User: How does a binder grip a surface where charged arginines sit among nonpolar and aromatic side chains? The target is the growth inhibitor PemK from Streptomycetaceae, and the binder is a 73-residue minibinder.

Target: MRPLRRGQVWTIPTVGRERTFMIVQNDSVAALHPGAALCALVDTIGDRRESLVTVRITSPVEGVVLAPDLYTSRHHRFEQGRYLGDVDPEEMERVDVALRAVLGL

Starting design: MSEWEKLEQAKSKEELINLVRDFLLTDEYKNMSIEEKENFINIALDDLDEIYGSEELAKEVSKEAIKQAEEAQ

Structure prediction before any mutation:
């Protein structure tokens, strides 16, 4: 399986339908705790609006990153999922801003 | 409301058990092959574990939901 890295977008099978997640954890910390990855939910259905804490992306898929919707997904879930690609660096910068706003940093 | 959102919005373990049990009683689930049923249960376990951060809770809910669905049939 592909090594998990910040900025990667994956689909993971869930009850009812696949859900899309973006990995947002620090790569250095991930190496120390390899059993799971911190992710933000990506809404690909298209009914969420961009805001100070949500970010529209166009690559690797069209969707809205929901910075407040954070989940720790265990490594085995990615083994059942599918890597879609990495988010564009410019869009990731906006995700970084949204995450800082959510976390009060 | 998606099934995952329903699991996330549940307010008690009893409600989680009811949600999973009710899906196991649908024709959709009953018409699944043995392999498909096992896969559904594993995905449901993973969803509950991810939403609530507790593998123990996920297992308890799934075992009880399966038991109740079998008793209802």
């Amino acid at each position: 399986m592909r090594p998990l890295r910040r900025g990667q977008v994956w689909t993971i099978p869930t009850v009812g339908r696949e859900r899309t997640f973006m990995i947002v954890q620090n790569d250095s910390v991930a190496a120390l705790h390899p059993g799971a990855a911190l992710c933000a939910l990506v809404d690909t259905i298209g009914d969420r609006r961009e805001s100070l804490v949500t970010v529209r992306i166009t690559s690797p898929v069209e969707g809205v990153v929901l910075a407040p919707d954070l989940y720790t997904s265990r490594h085995h879930r990615f083994e059942q999922g599918r890597y879609l690609g990495d988010v564009d660096p410019e869009e990731m910068e906006r995700v970084d801003v949204a995450l800082r706003a959510v976390l009060g940093l | 409301m998606s099934e995952w959102e329903k699991l996330e919005q549940a307010k008690s373990k009893e409600e989680l058990i009811n949600l999973v049990r009710d899906f196991l009683l649908t024709d959709e689930y009953k018409n699944m092959s043995i392999e498909e049923k096992e896969n559904f249960i594993n995905i449901a376990l993973d969803d509950l574990d991810e939403i609530y951060g507790s593998e123990e809770l996920a297992k308890e809910v799934s075992k009880e939901a399966i038991k109740q669905a079998e008793e209802a049939q």

Advisor: It has to cover nonpolar surface while compensating polar groups for the water they lose. In the starting design, the binder's first helix lays W4 against target T14, R19 and Y71. Its fourth helix sets F40 and I43 by target V15, with D46, D47, D49 and E50 around target R74 and R77. All structures and binding effects here are inferred by computation, not observed.

User: What does W4Y/E8I/D49Y do to the binder?

Advisor: It is predicted to be deleterious, and no reliable pose emerges. The edits shrink the ring at position 4, remove the group that hydrogen-bonds to target Y71, and take away the charge paired with target R74. Any of these could be responsible.

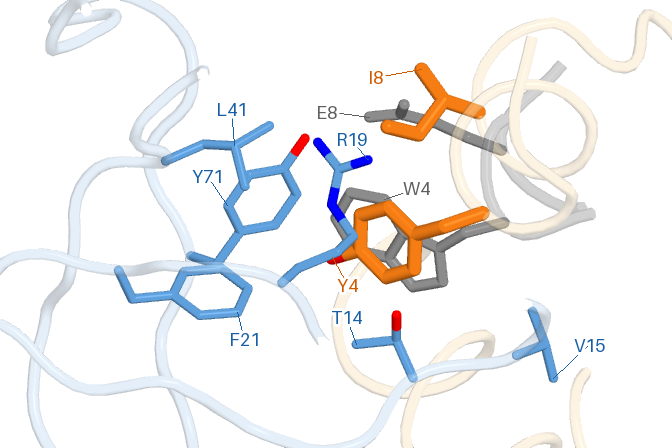
W4Y and E8I near target T14, R19 and Y71, with old side chains gray, new ones orange and target residues blue. In every panel, a dashed line is a polar contact in that particular model; the description keeps to bonds found in a majority of the models.

User: And E3G/I43W/D46S, again from the start?

Advisor: The prediction is strongly deleterious. Originally, binder E3 rests on target V15, I43 covers P13 through V15, and D46 hydrogen-bonds to H76 and R77. The variant cannot be placed with confidence, so crowding by tryptophan, lost polar contacts and a helix loosened by glycine all remain possible causes.

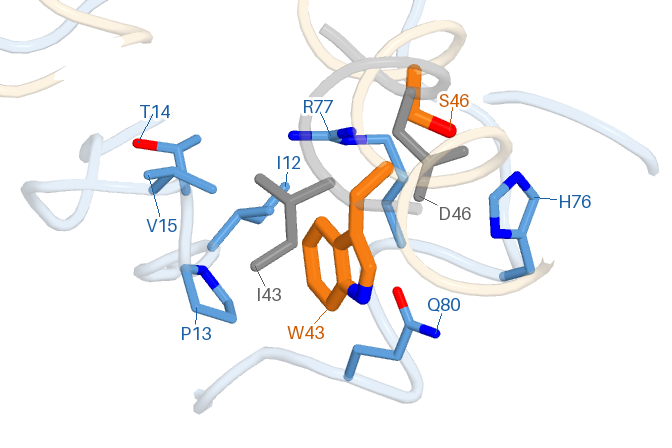
I43W and D46S with target P13, T14, V15, H76 and R77.

User: What about S2D?

Advisor: S2D is predicted to be strongly beneficial. Serine, in the loop before the first helix, only grazes target R19, whereas aspartate forms salt bridges with R17 and R19. A negative charge between neighboring arginines probably explains the gain. This becomes the best design so far.

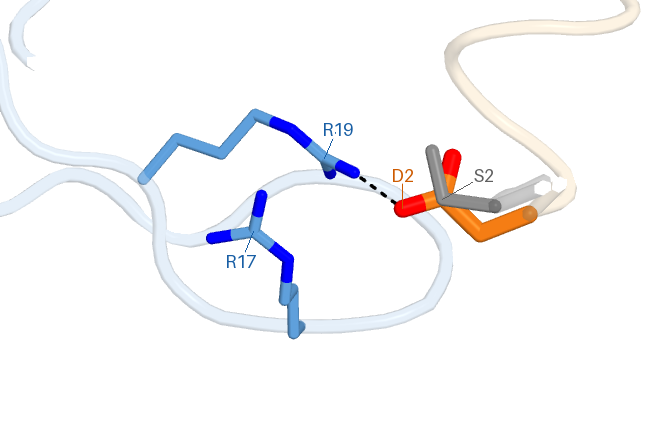
S2D beside target R17 and R19.

User: What happens when I34K is added to that?

Advisor: It is predicted to be neutral. Position 34 is on the fourth helix, but neither isoleucine nor lysine keeps in contact with the target, which may be why the new charge matters little. The design carrying only S2D stays ahead by default.

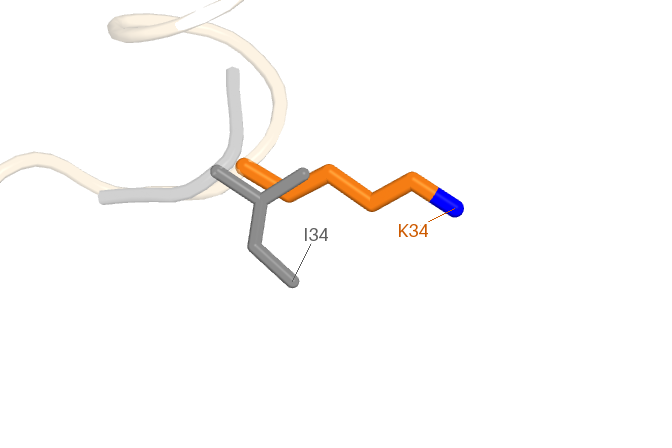
I34K, with no target residue near enough to draw.

User: How does E50Y fare?

Advisor: It comes out as strongly deleterious in the prediction, with no dependable pose. Binder E50 lies against target Y71, hydrogen-bonds to S73 and pairs with R77. Tyrosine can form hydrogen bonds, but it lacks the charge and may be too bulky here.

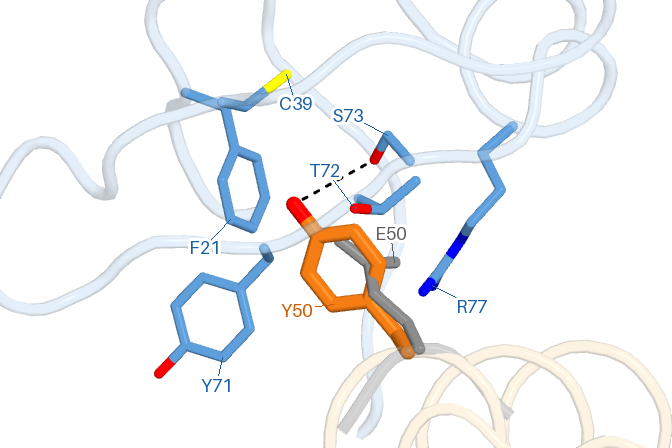
E50Y among target Y71, S73 and R77.

User: Suppose the edit is D2W?

Advisor: That is predicted to be strongly deleterious. The binder has no well-defined placement, and an uncharged indole cannot replace the salt bridges to target R17 and R19. Tryptophan can stack against arginine, but that apparently does not compensate.

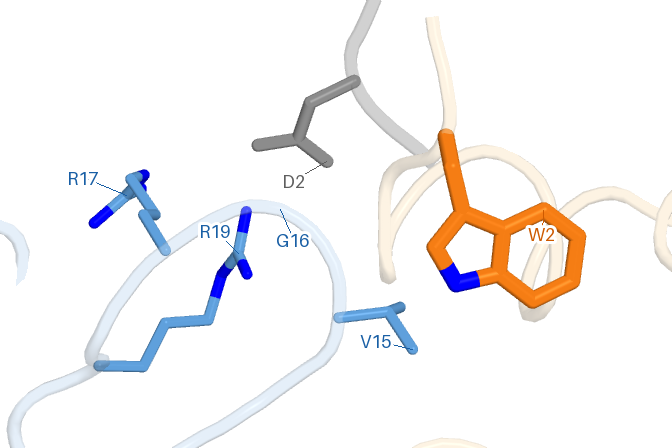
D2W laid onto the earlier design's pose, near target R17 and R19.

User: What about I34K/E50D/E55F?

Advisor: Together they are predicted to be beneficial. The shorter D50 keeps glutamate's contacts with target Y71, S73 and R77, and binder D46 gains a salt bridge to R77. K34 has no lasting target contact, while F55, on the fifth helix, only brushes target R74, as E55 does. This comparison cannot divide the credit. All three edits join S2D in the best design so far.

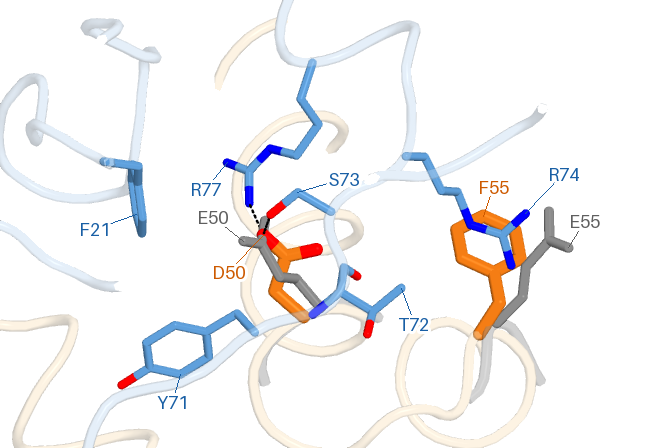
E50D and E55F with target Y71, S73, R74 and R77.

User: From there, what does D46E/D50K/F55I do?

Advisor: The predicted effect is strongly deleterious. K50 hydrogen-bonds to the backbone of target T72, but gives up S73 and puts a positive charge near R77. E46 keeps most of aspartate's contacts, though not the backbone hydrogen bond with R77, and I55 has no steady contact.

Elsewhere, binder E8 loses its hydrogen bond to target Y71 and D49 its salt bridge to R74, while binder L7 and N39 reach V15 and Q80, respectively. Charge reversal at position 50 is a plausible cause, though it is not isolated.

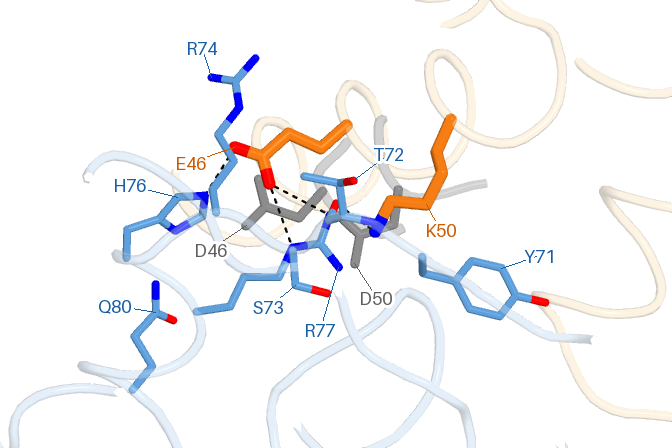
D50K and D46E near target T72, S73, H76 and R77.

User: And D2K?

Advisor: D2K is predicted to be strongly deleterious, leaving no trustworthy pose. Lysine replaces the acid paired with target R17 and R19 with a charge likely to repel them. Since serine and tryptophan also trail aspartate, negative charge seems to be what this position rewards.

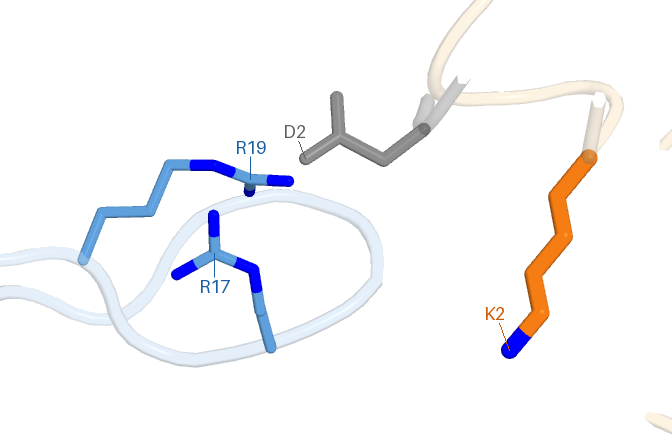
D2K laid onto the earlier design's pose, beside target R17 and R19.

User: What does D47H do?

Advisor: It is predicted to be strongly deleterious. Binder D47 links two stretches of the target, touching T14 and hydrogen-bonding to the V15 backbone while pairing with R77. The variant's placement is uncertain, but a larger, mostly uncharged ring seems unlikely to do both jobs.

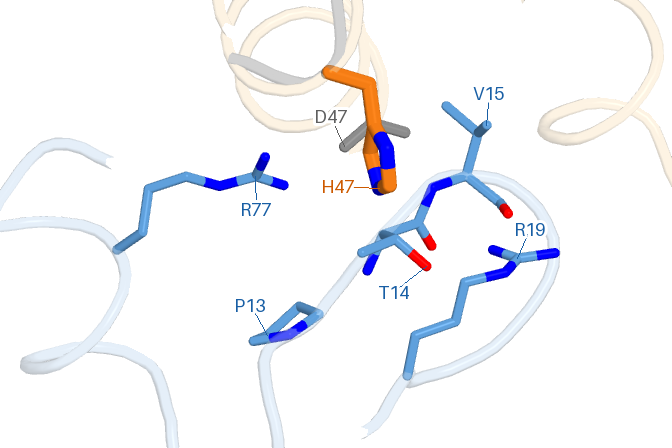
D47H laid onto the earlier design's pose, with target T14, V15 and R77.

User: How about I51M?

Advisor: This edit is predicted to be beneficial. Either side chain, on the fourth helix, only skims target Y71. Binder W4 gains contact with target L41, while D46 loses its salt bridge to R77. Flexible methionine might let its neighbors settle differently, but the contacts do not clearly explain the gain. I51M is carried into the best design so far.

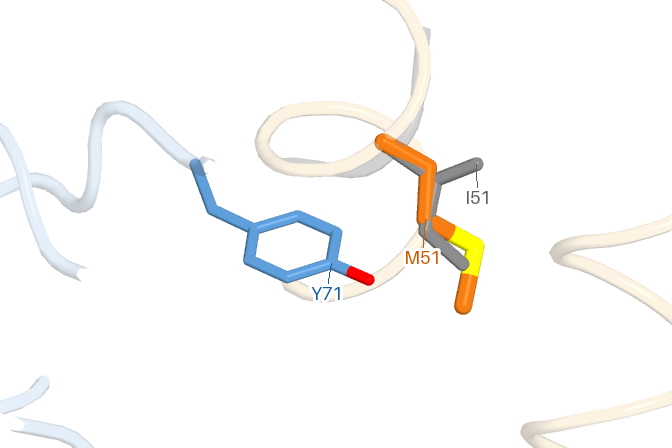
I51M beside target Y71.

User: What follows from E3R?

Advisor: The prediction is neutral. In the first helix, arginine leans on target V15, which glutamate now hardly reaches. Binder D2 adds a hydrogen bond to the backbone of target R17, and binder E5 a salt bridge to R19. These extra contacts bring no clear advantage, so E3 stays.

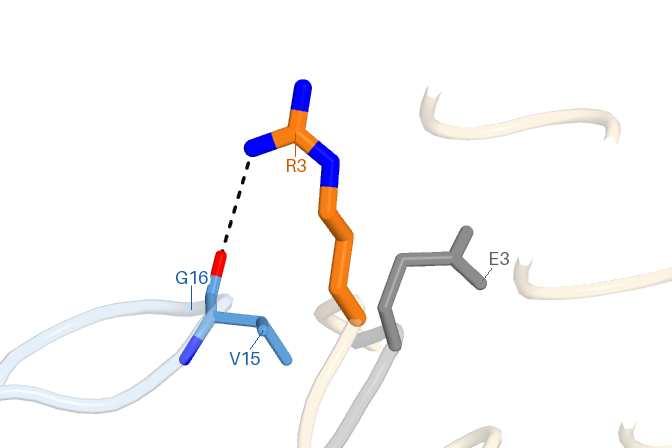
E3R near target V15 and G16.

User: And F23R?

Advisor: F23R is also predicted to be neutral and is not kept. Neither side chain at this second-helix position engages the target consistently, which fits the lack of change.

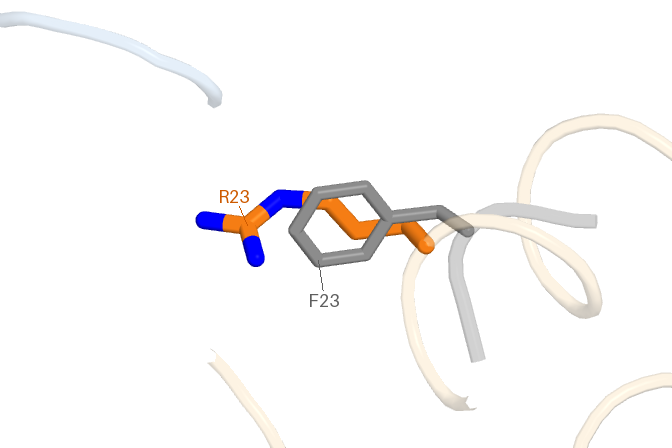
F23R, with no target residue within drawing range.

User: What happens with D47S?

Advisor: A strongly deleterious effect is predicted, with no convincing pose. Serine cannot form the salt bridge to target R77 and may be too short to reach the V15 backbone. Small serine and larger histidine both fare badly, suggesting that aspartate's charge and reach matter beyond simply avoiding bulk.

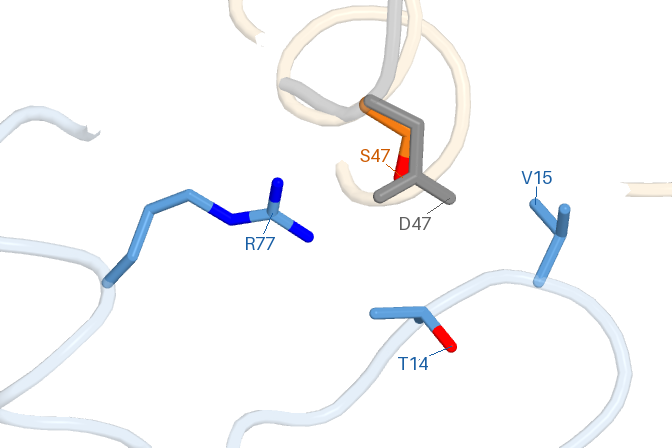
D47S laid onto the earlier design's pose, near target T14, V15 and R77.

User: What about W4Q/L7I/D46E?

Advisor: The combination is predicted to be strongly deleterious. Beforehand, binder W4 spans target T14, V15, R19, L41 and Y71, L7 grazes V15, and D46 hydrogen-bonds to H76 and R77. The new contacts cannot be modelled reliably. Losing the broad ring is a reasonable suspect, but the other edits may contribute.

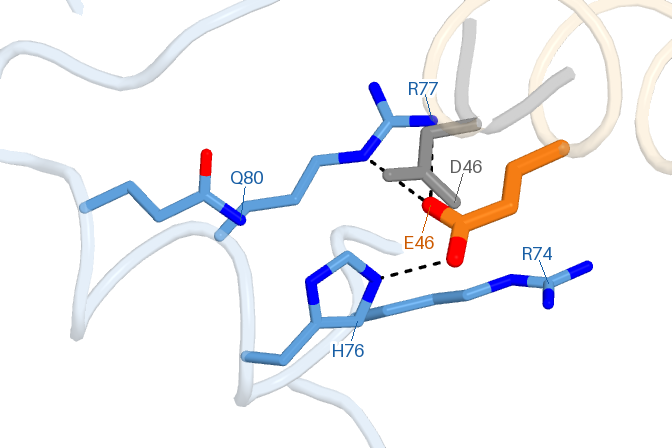
D46E with target R74, H76, R77 and Q80.

User: And W4E alone?

Advisor: W4E is predicted to be strongly deleterious, again without a settled pose. Glutamate might in principle pair with target R19, but it offers little of the flat surface that tryptophan spreads over V15, L41 and Y71. This position appears to need packing, even with an arginine nearby.

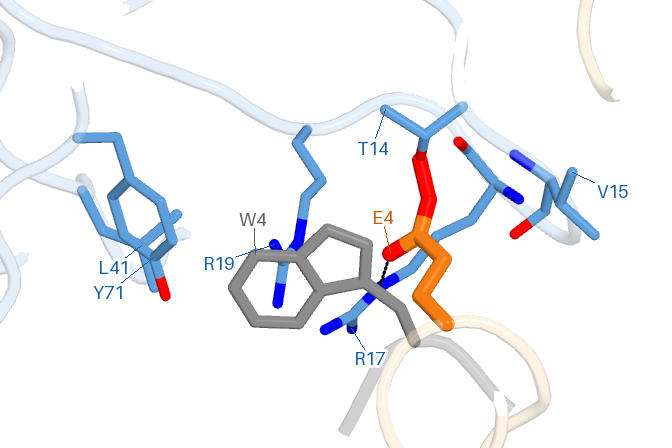
W4E among target T14, V15, R19, L41 and Y71.

User: What does the reversal D50E do?

Advisor: It is predicted to be deleterious. Glutamate still hydrogen-bonds to target S73 and pairs with R77, but its packing shifts from R77 to T72, and binder D46 loses its backbone hydrogen bond with R77. The extra methylene may disturb the local fit. This isolates a preference for aspartate in the present design, so D50 stays.

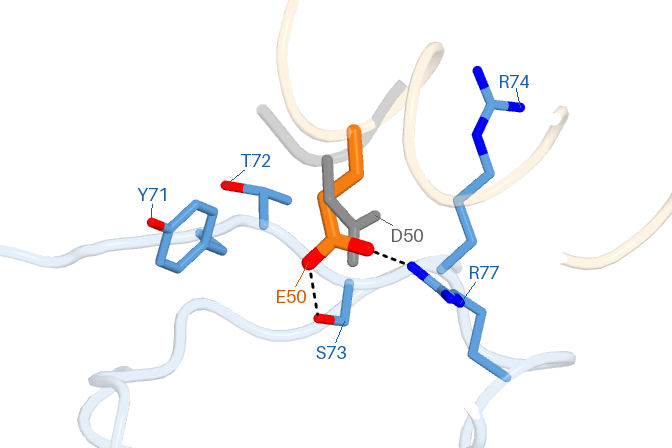
D50E beside target Y71, T72, S73 and R77.

User: How does A44I fare?

Advisor: A44I is predicted to be neutral. Alanine, on the fourth helix, scarcely meets target V15, while isoleucine sits against it. Binder W4, F40 and I43 already cover that valine, so more contact may add little. The edit is not kept.

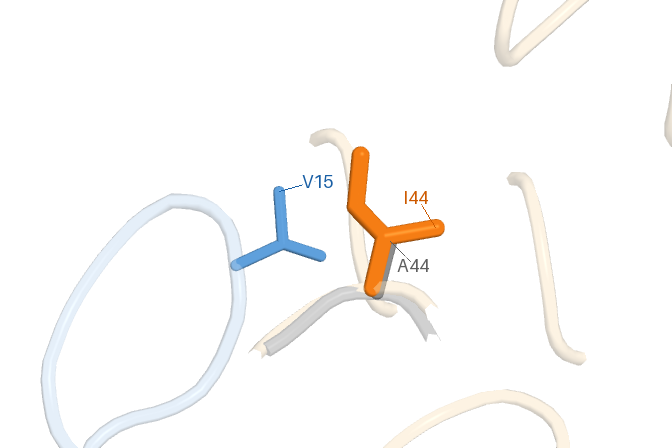
A44I next to target V15.

User: Which design is best overall, and what does this target want?

Advisor: The best carries S2D/I34K/E50D/I51M/E55F. Together these edits are predicted to be strongly beneficial relative to the start, and the interface is modelled with confidence.

Final design: MDEWEKLEQAKSKEELINLVRDFLLTDEYKNMSKEEKENFINIALDDLDDMYGSFELAKEVSKEAIKQAEEAQ

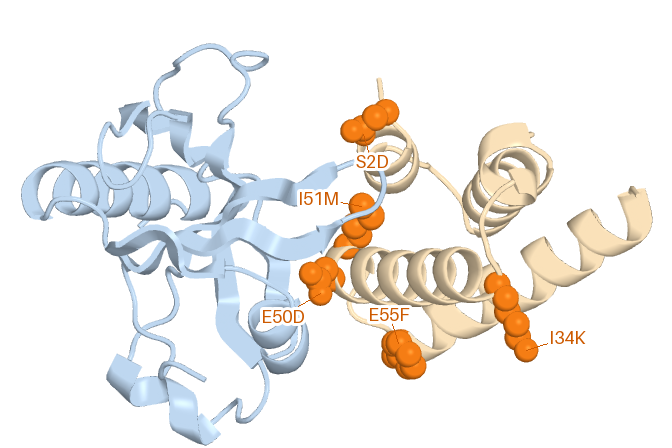
The final complex, with the target pale blue, the binder pale orange and side chains that differ from the start as orange spheres.

The predictions favor well-placed acids around a nonpolar patch. Binder D2 pairs with target R17 and R19, D47 links the V15 backbone to R77, and D50 joins S73 and R77, where aspartate is preferred to glutamate. Binder D46 meets target H76 and R77, and D49 pairs with R74, though neither is edited alone.

For packing, they favor keeping the broad ring of binder W4, with F40 and I43 also covering target V15 in the model. Methionine is preferred to isoleucine at binder position 51, for unclear reasons. They disfavor positive or aromatic replacements for the acids at 2 and 50, histidine or serine at 47, and an acid in place of W4. Extra contact with target V15 from positions 3 or 44 brings no predicted gain.